# Side-chain preferences of a minibinder against a MarR family regulator

The starting design was a 71-residue minibinder with four helices, modelled against a MarR family DNA-binding transcriptional regulator from Actinomycetes.

Target sequence: MTIAFGPQLIGRTEKSLNALLLRELAGTGVTEPQWVALTLTIVSPGDLAPIEQALKVGEPEARRQLDGLASLGLVDPATIEATPEGRALWQRIRATTTEIAADLFSDLPEADLLAAGRVLNTALTRADAMFAAGLSRSPEA

Starting design: PDDYSEAEIRARLPEILEKMSRGDPIFFIFISDEIPDMSDDELRRIASGFPPEERRIALAVLRYIRKQLNQ

The binder's second helix laid Ile26, Phe28, Ile29 and Phe30 against a largely nonpolar target surface that included Leu21, Trp35, Val36 and Leu40. Its first helix ran past the target's Pro50 and Gln53, with salt bridges to Asp47 and Lys56, and its fourth rested on the target's Val43 and Trp90.

All structures and effects on binding described here came from computer modelling, and none was measured. Each design was made by substituting binder residues in the running best and was then compared with it.

## The second helix at the target's Leu21

The first design changed Phe30 to Trp, where the phenyl ring had rested on the target's Leu21. The modelled interface improved, and this became the running best. Trp30 kept that contact, reached the target's Leu17 and Thr97, and hydrogen-bonded to its Asn18. The indole probably suited the site because it offered both a broader nonpolar face and an NH donor.

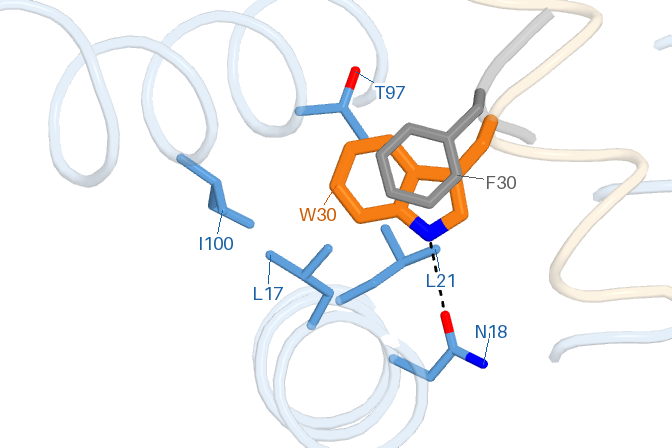
Phe30 to Trp near the target's Leu17, Asn18, Leu21 and Thr97, with the old side chain in gray, the new one in orange and target residues in blue. Dashes in these pictures mark polar contacts in a single prediction; the text counts only contacts that most of the models share.

Next door, Ile29 lay against the target's Leu21 and Trp35. Changing Ile29 to Thr was predicted to be very harmful. Threonine held on to Leu21 but lost Trp35, and the binder's Ile26 and Phe28 also gave up some packing. A shorter side chain bearing a hydroxyl was probably a poor match for this greasy site.

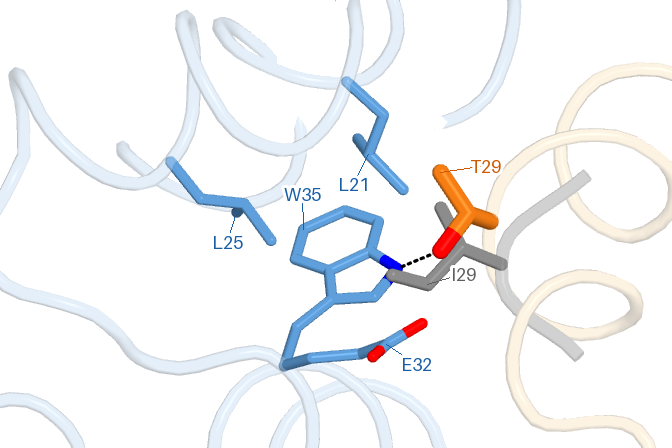
Ile29 to Thr, with the target's Leu21, Leu25, Glu32 and Trp35.

## The fourth helix

One design combined Tyr64 to Glu with Leu69 to Arg. The tyrosine had only grazed the target's Val43, while the leucine had packed against Ile42, Val43 and Trp90. The pair ranked far worse, and the model could no longer place the binder with confidence. Bringing charge to a nonpolar patch was a plausible cause, but the effects of the two substitutions could not be separated.

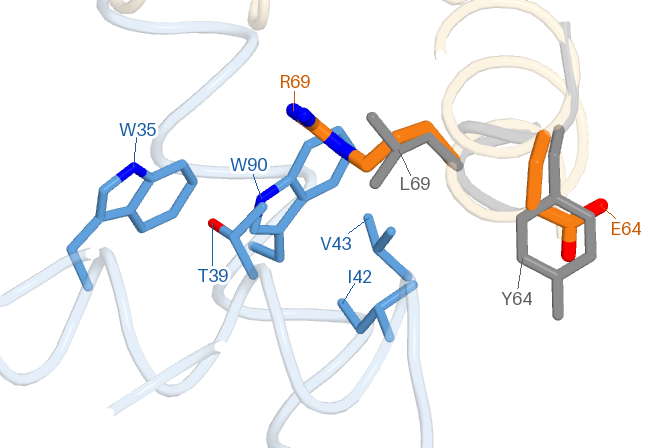
Tyr64 to Glu and Leu69 to Arg, laid onto the earlier design's pose near the target's Ile42, Val43 and Trp90.

Changing Gln68 to Asn shortened a side chain that leaned on the target's Val43. This was computed to be unfavorable. Asn68 still touched Val43 and even hydrogen-bonded to its backbone, but the binder's Trp30 lost the target's Leu17 and Thr97, and its Leu69 lost Ile42. The new bond may have come with a shift that cost packing elsewhere.

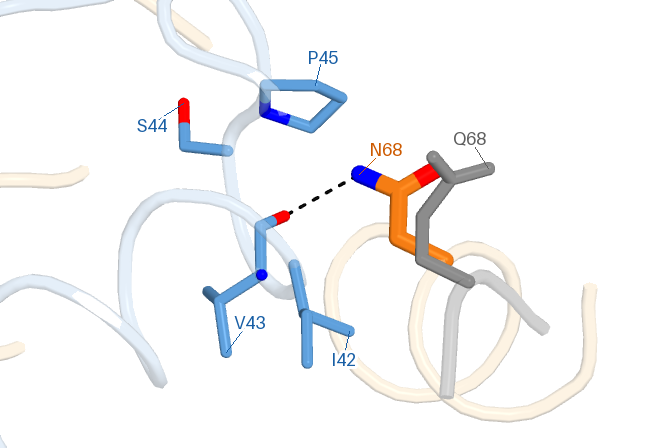
Gln68 to Asn beside the target's Ile42, Val43, Ser44 and Pro45.

Earlier in the same helix, Glu54 to Asp altered a residue with no lasting target contact. The change was predicted to be harmless, though it offered no gain and was not kept. Aspartate likewise stayed clear of the target, so trading one acid for another presumably mattered little.

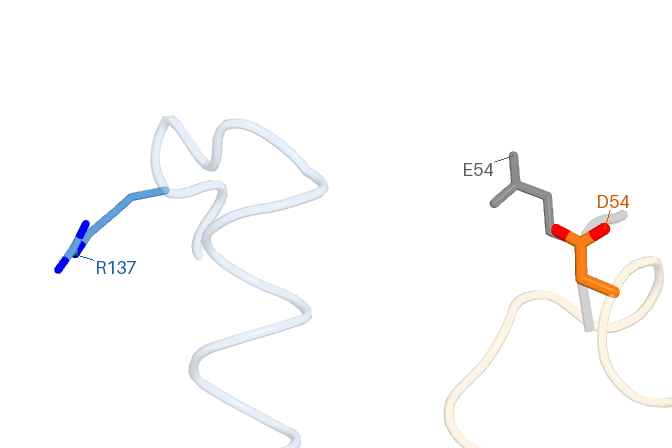
Glu54 to Asp, shown with the target's Arg137.

## The first helix, the loop and the start of the second helix

Gly23, in the loop between the binder's first two helices, barely brushed the target's Lys56. With Gly23 to Ala, the modelled interface deteriorated sharply. Alanine made the same faint contact, while the binder's Trp30 lost the target's Thr97 and its Asp33 gained a hydrogen bond to Thr98. These small changes did not explain so large an effect. The loop may have needed a backbone conformation that glycine adopts more easily.

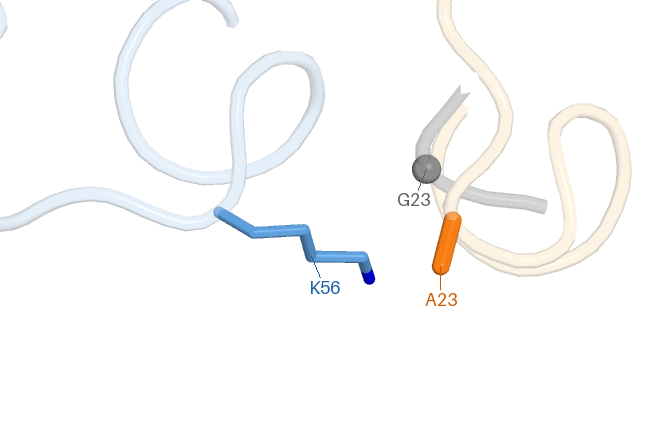
Gly23 to Ala near the target's Lys56.

Leu17 to Trp enlarged a first-helix residue that had hardly reached the target's Leu40. The design ranked worse. Yet the tryptophan packed against the target's Thr39, Leu40 and Val43, so the contacts gave no reason for the decline. Its bulk may have crowded the neighboring binder side chains.

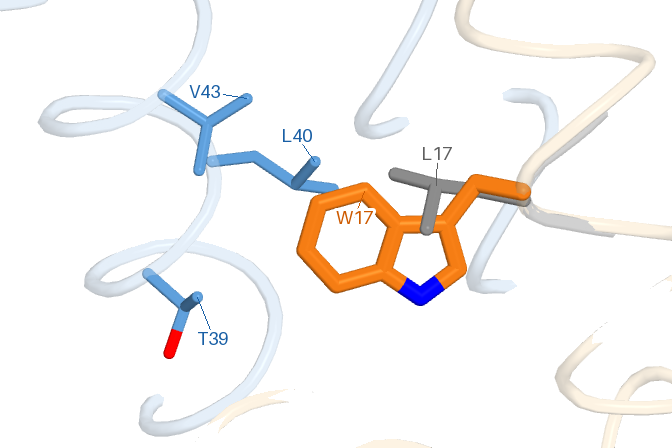
Leu17 to Trp, facing the target's Thr39, Leu40 and Val43.

Ile26 to Ser and Phe28 to Leu were made together. The isoleucine had touched the target's Asn18, Leu22 and Glu32, and the phenylalanine had covered Val36, Thr39 and Leu40. The combination was computed to be highly unfavorable. Ser26 only skimmed the target's Glu14, and Leu28 sat loosely near Trp35, Val36 and Ala54. Lost packing was the likely cause, although this design alone could not show which position mattered more.

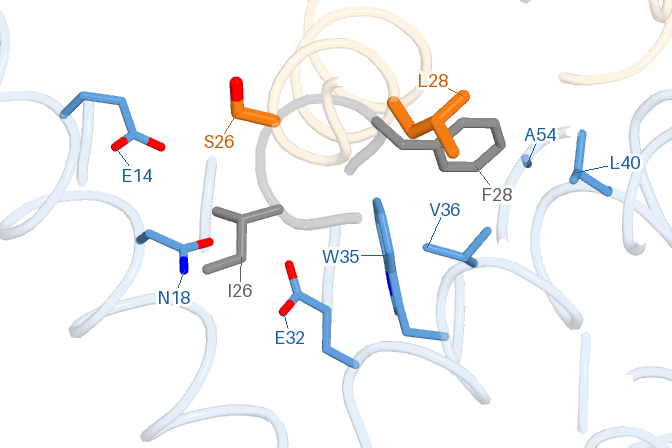
Ile26 to Ser and Phe28 to Leu, with target residues including Asn18, Glu32, Val36 and Leu40.

Ile26 to Phe put a larger residue at that same site among the target's Asn18, Leu22 and Glu32. It ranked far worse than the running best. The ring kept Asn18 and Leu22 but lost Glu32, and the binder's Trp30 came away from the target's Leu17 and Thr97. The site seemed to call for a compact nonpolar shape, with a flat ring disturbing the fit of the helix.

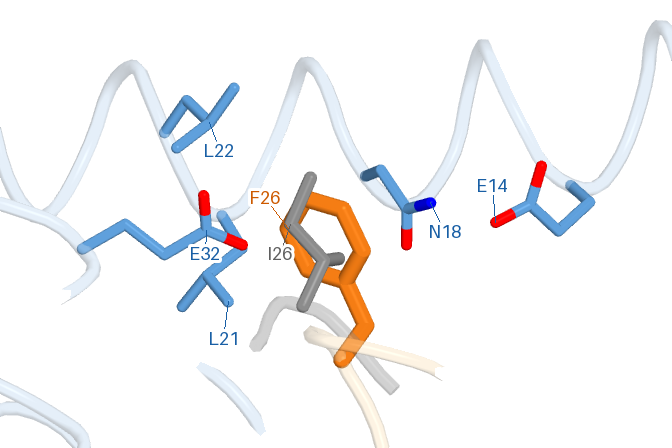
Ile26 to Phe among the target's Asn18, Leu21, Leu22 and Glu32.

Back in the loop, Arg22 to Gly removed a side chain that had formed a salt bridge with the target's Asp128 in the starting model but had no steady partner in the running best. The substitution was predicted to be harmful. Glycine found no partner either, and the binder's Trp30 and Asp33 both stopped packing on the target's Thr97. A second glycine may have loosened the loop, or an intermittent salt bridge may have been useful.

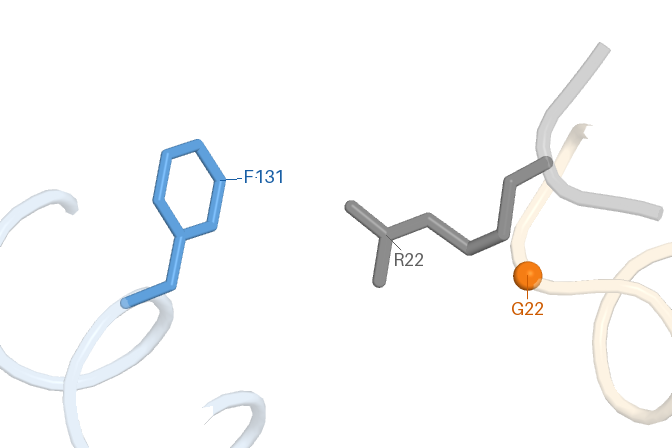
Arg22 to Gly, shown with the target's Phe131.

## The nonpolar surface around the target's Trp35 and Trp90

Phe28 to Lys placed a charge where the ring had covered the target's Val36, Thr39 and Leu40. The modelled interface deteriorated severely. Lysine left that patch and touched only the target's Ala54, probably because the patch offered nothing to compensate for burying an ammonium group.

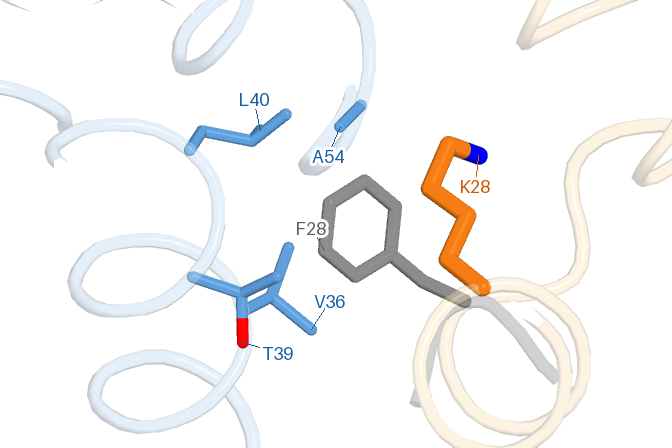
Phe28 to Lys near the target's Val36, Thr39, Leu40 and Ala54.

Leu69 to Val trimmed the fourth-helix residue that spanned the target's Ile42, Val43 and Trp90. This was computed to be strongly unfavorable. Valine kept Trp90, and a backbone hydrogen bond to the target's Arg94 appeared, but Ile42 and Val43 were lost. Being nonpolar was apparently not enough here, as the side chain also needed leucine's reach.

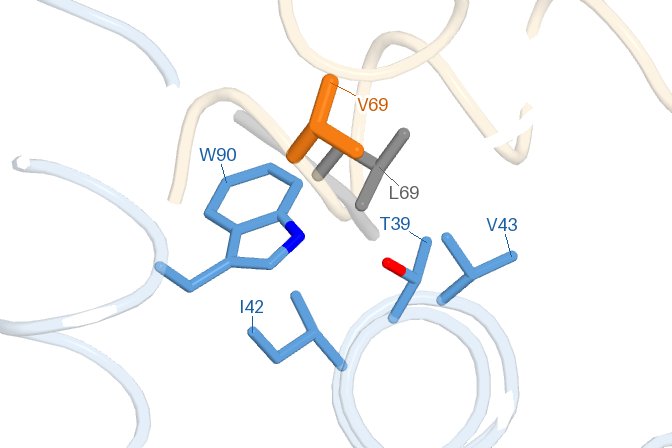
Leu69 to Val, with the target's Ile42, Val43 and Trp90.

On the second helix, Asp33 lay against the target's Arg94 and Thr97 and hydrogen-bonded to the threonine. The design carrying Asp33 to Met ranked better and became the running best. Methionine gave up the hydrogen bond but packed against the target's Leu21, Trp35, Ile93 and Thr97, while the binder's Ile29 picked up Val36. A flexible, uncharged chain could probably enter a nonpolar recess that aspartate had left unfilled.

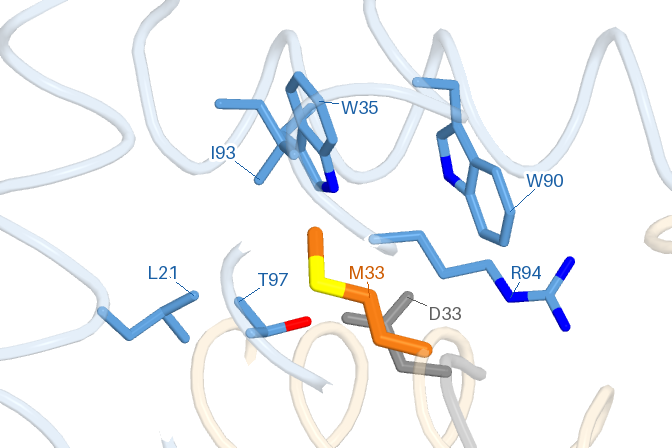
Asp33 to Met among the target's Leu21, Trp35, Ile93 and Thr97.

## Around the target's Lys56 and Val43

Another design paired Glu18 to Asp with Ile65 to Ala. The glutamate had formed a salt bridge with the target's Lys56, and the isoleucine had rested on its Val43. Together the substitutions were predicted to be helpful, and both were carried forward. Asp18 preserved the salt bridge and also packed against and hydrogen-bonded to the target's Gln53, whereas Ala65 scarcely touched Val43. The shorter acid may have fitted more snugly, or alanine may have let the fourth helix settle, but neither was tested alone.

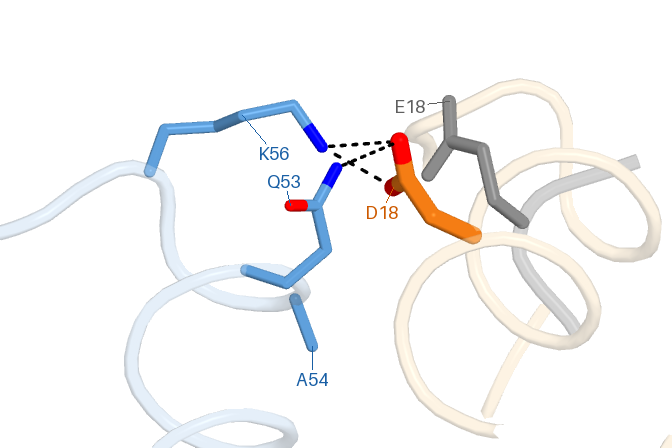
Glu18 to Asp, one half of the paired change, with the target's Gln53, Ala54 and Lys56.

Ser32 to Ile was then combined with Gln68 to Asn. The serine had been only marginally in touch with the target's Thr39 and Trp90, and the glutamine still leaned on Val43. The design ranked about the same and was set aside. Ile32 packed on Thr39, while Asn68 again hydrogen-bonded to the backbone of Val43 and used its own backbone to bond to the target's Arg87. Isoleucine may have offset the penalty predicted earlier for Asn68, although the rest of the binder had also changed since then.

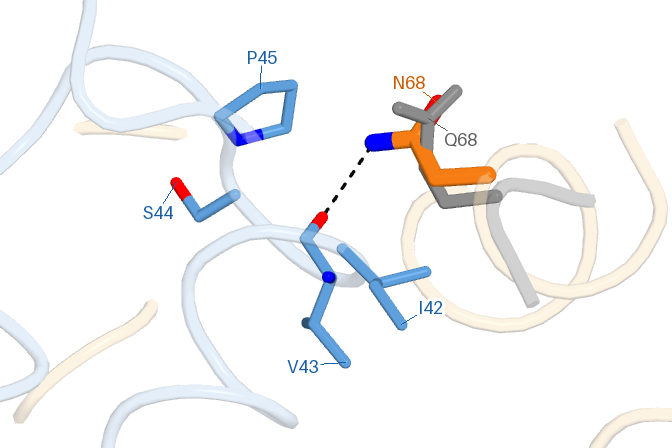
Gln68 to Asn, from the design that also carried Ser32 to Ile, beside the target's Ile42, Val43 and Ser44.

## The recess beside the target's Ile93

Met33 to Arg replaced a residue that by now nestled among the target's Trp35, Trp90, Ile93 and Arg94. It was predicted to be very harmful. Arginine abandoned those partners for the target's Thr97 and Thr98, and the binder's Phe28 and Ile29 lost some packing too. Its charge was probably unwelcome in a nonpolar recess bordered by Arg94, consistent with methionine having outranked aspartate.

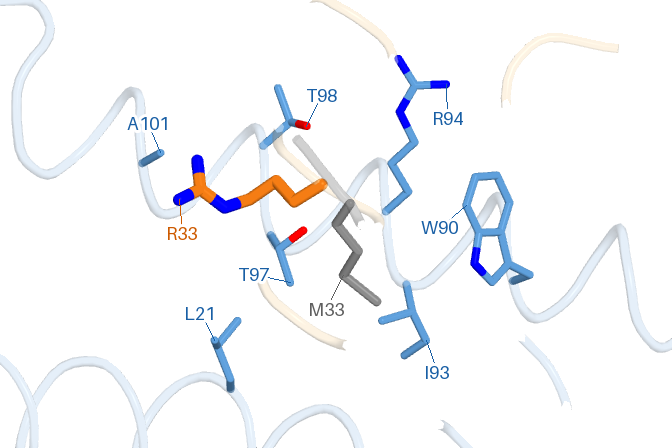
Met33 to Arg, with target residues including Trp90, Ile93, Arg94, Thr97 and Thr98.

## The target's Ile42 to Asp47 stretch and the adjoining helix

Gln68 to Ile offered the target's Val43 a nonpolar neighbor in place of the amide. The modelled interface deteriorated. Although isoleucine packed on both Ile42 and Val43, the binder's Arg10 lost its salt bridge to the target's Asp47, and its Leu13 lost Ser44 and Pro50. As with asparagine alone, a local gain came with losses elsewhere, suggesting that glutamine better accommodated the overall pose.

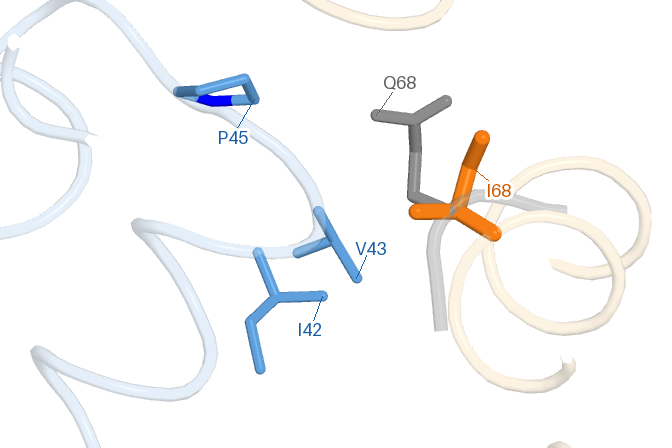
Gln68 to Ile, with the target's Ile42, Val43 and Pro45.

Arg10 supplied that salt bridge to the target's Asp47, along with a hydrogen bond to the backbone of Pro45. Changing Arg10 to Phe ranked far worse. The ring could make neither interaction and merely rested on the target's Ser44, while the binder's Leu13, Pro14 and Asp18 each lost a contact. The arginine had probably been pinning the first helix to this polar loop.

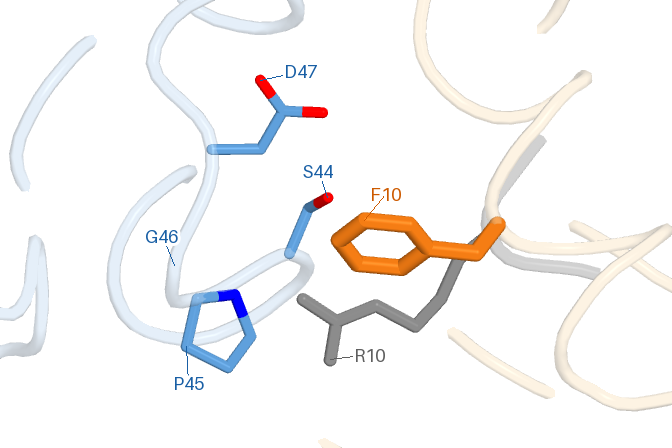
Arg10 to Phe beside the target's Ser44, Pro45, Gly46 and Asp47.

Phe28 to Leu was also made on its own, at the site over the target's Val36, Thr39 and Leu40. It was computed to be roughly neutral and was not kept. Leucine made only light contact with the target's Val36, Leu40 and Ala54, so the position seemed to tolerate looser packing, provided the residue stayed nonpolar. This pointed toward Ile26 to Ser as the main trouble in the earlier pair, though the two designs had different backgrounds.

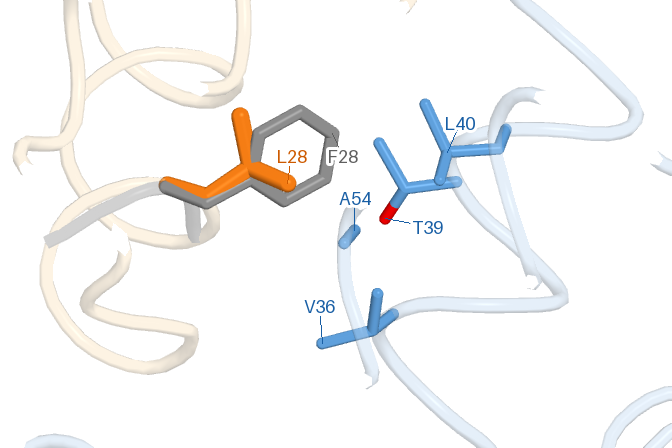
Phe28 to Leu, with the target's Val36, Thr39, Leu40 and Ala54.

## The design as a whole

The best design overall carried Phe30 to Trp, Asp33 to Met, Glu18 to Asp and Ile65 to Ala. It ranked far better than the start, and its interface was predicted with confidence.

Final sequence: PDDYSEAEIRARLPEILDKMSRGDPIFFIWISMEIPDMSDDELRRIASGFPPEERRIALAVLRYARKQLNQ

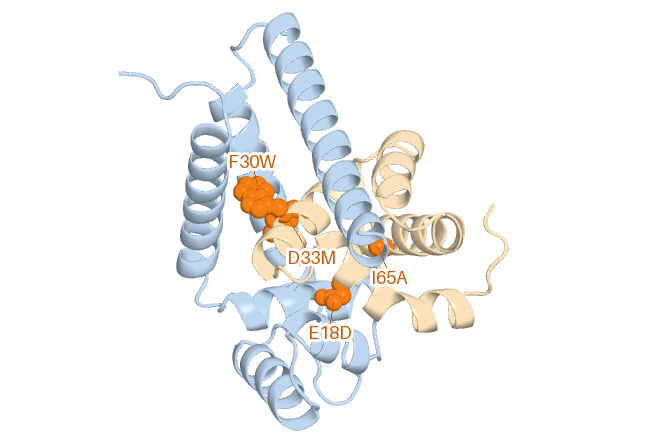
The final complex, with the target in pale blue, the binder in pale orange and the side chains that differ from the start as orange spheres.

## What the target wants from a binder

The predictions favored a nonpolar second helix at the center of the interface. They preferred isoleucine at binder positions 26 and 29, tryptophan at 30 to combine packing with a hydrogen bond to the target's Asn18, and methionine at 33 to fill the recess by the target's Trp35 and Ile93. Position 28 accepted phenylalanine or leucine.

Around that center, they favored the binder's Leu69 spanning the target's Ile42, Val43 and Trp90, with Gln68 beside it. The first helix did best with Arg10 facing the target's Asp47 and an acid at position 18 facing Lys56, though Asp18 was favored only in company with Ala65. The binder's Arg22 and Gly23 were worth keeping despite their inconstant or faint contacts.

The predictions argued against positive charge at binder positions 28 and 33, shorter side chains at 29 and 69, and aromatic rings at 10, 17 and 26. An added contact or hydrogen bond was no guarantee of a better modelled interface, particularly when established packing was lost elsewhere.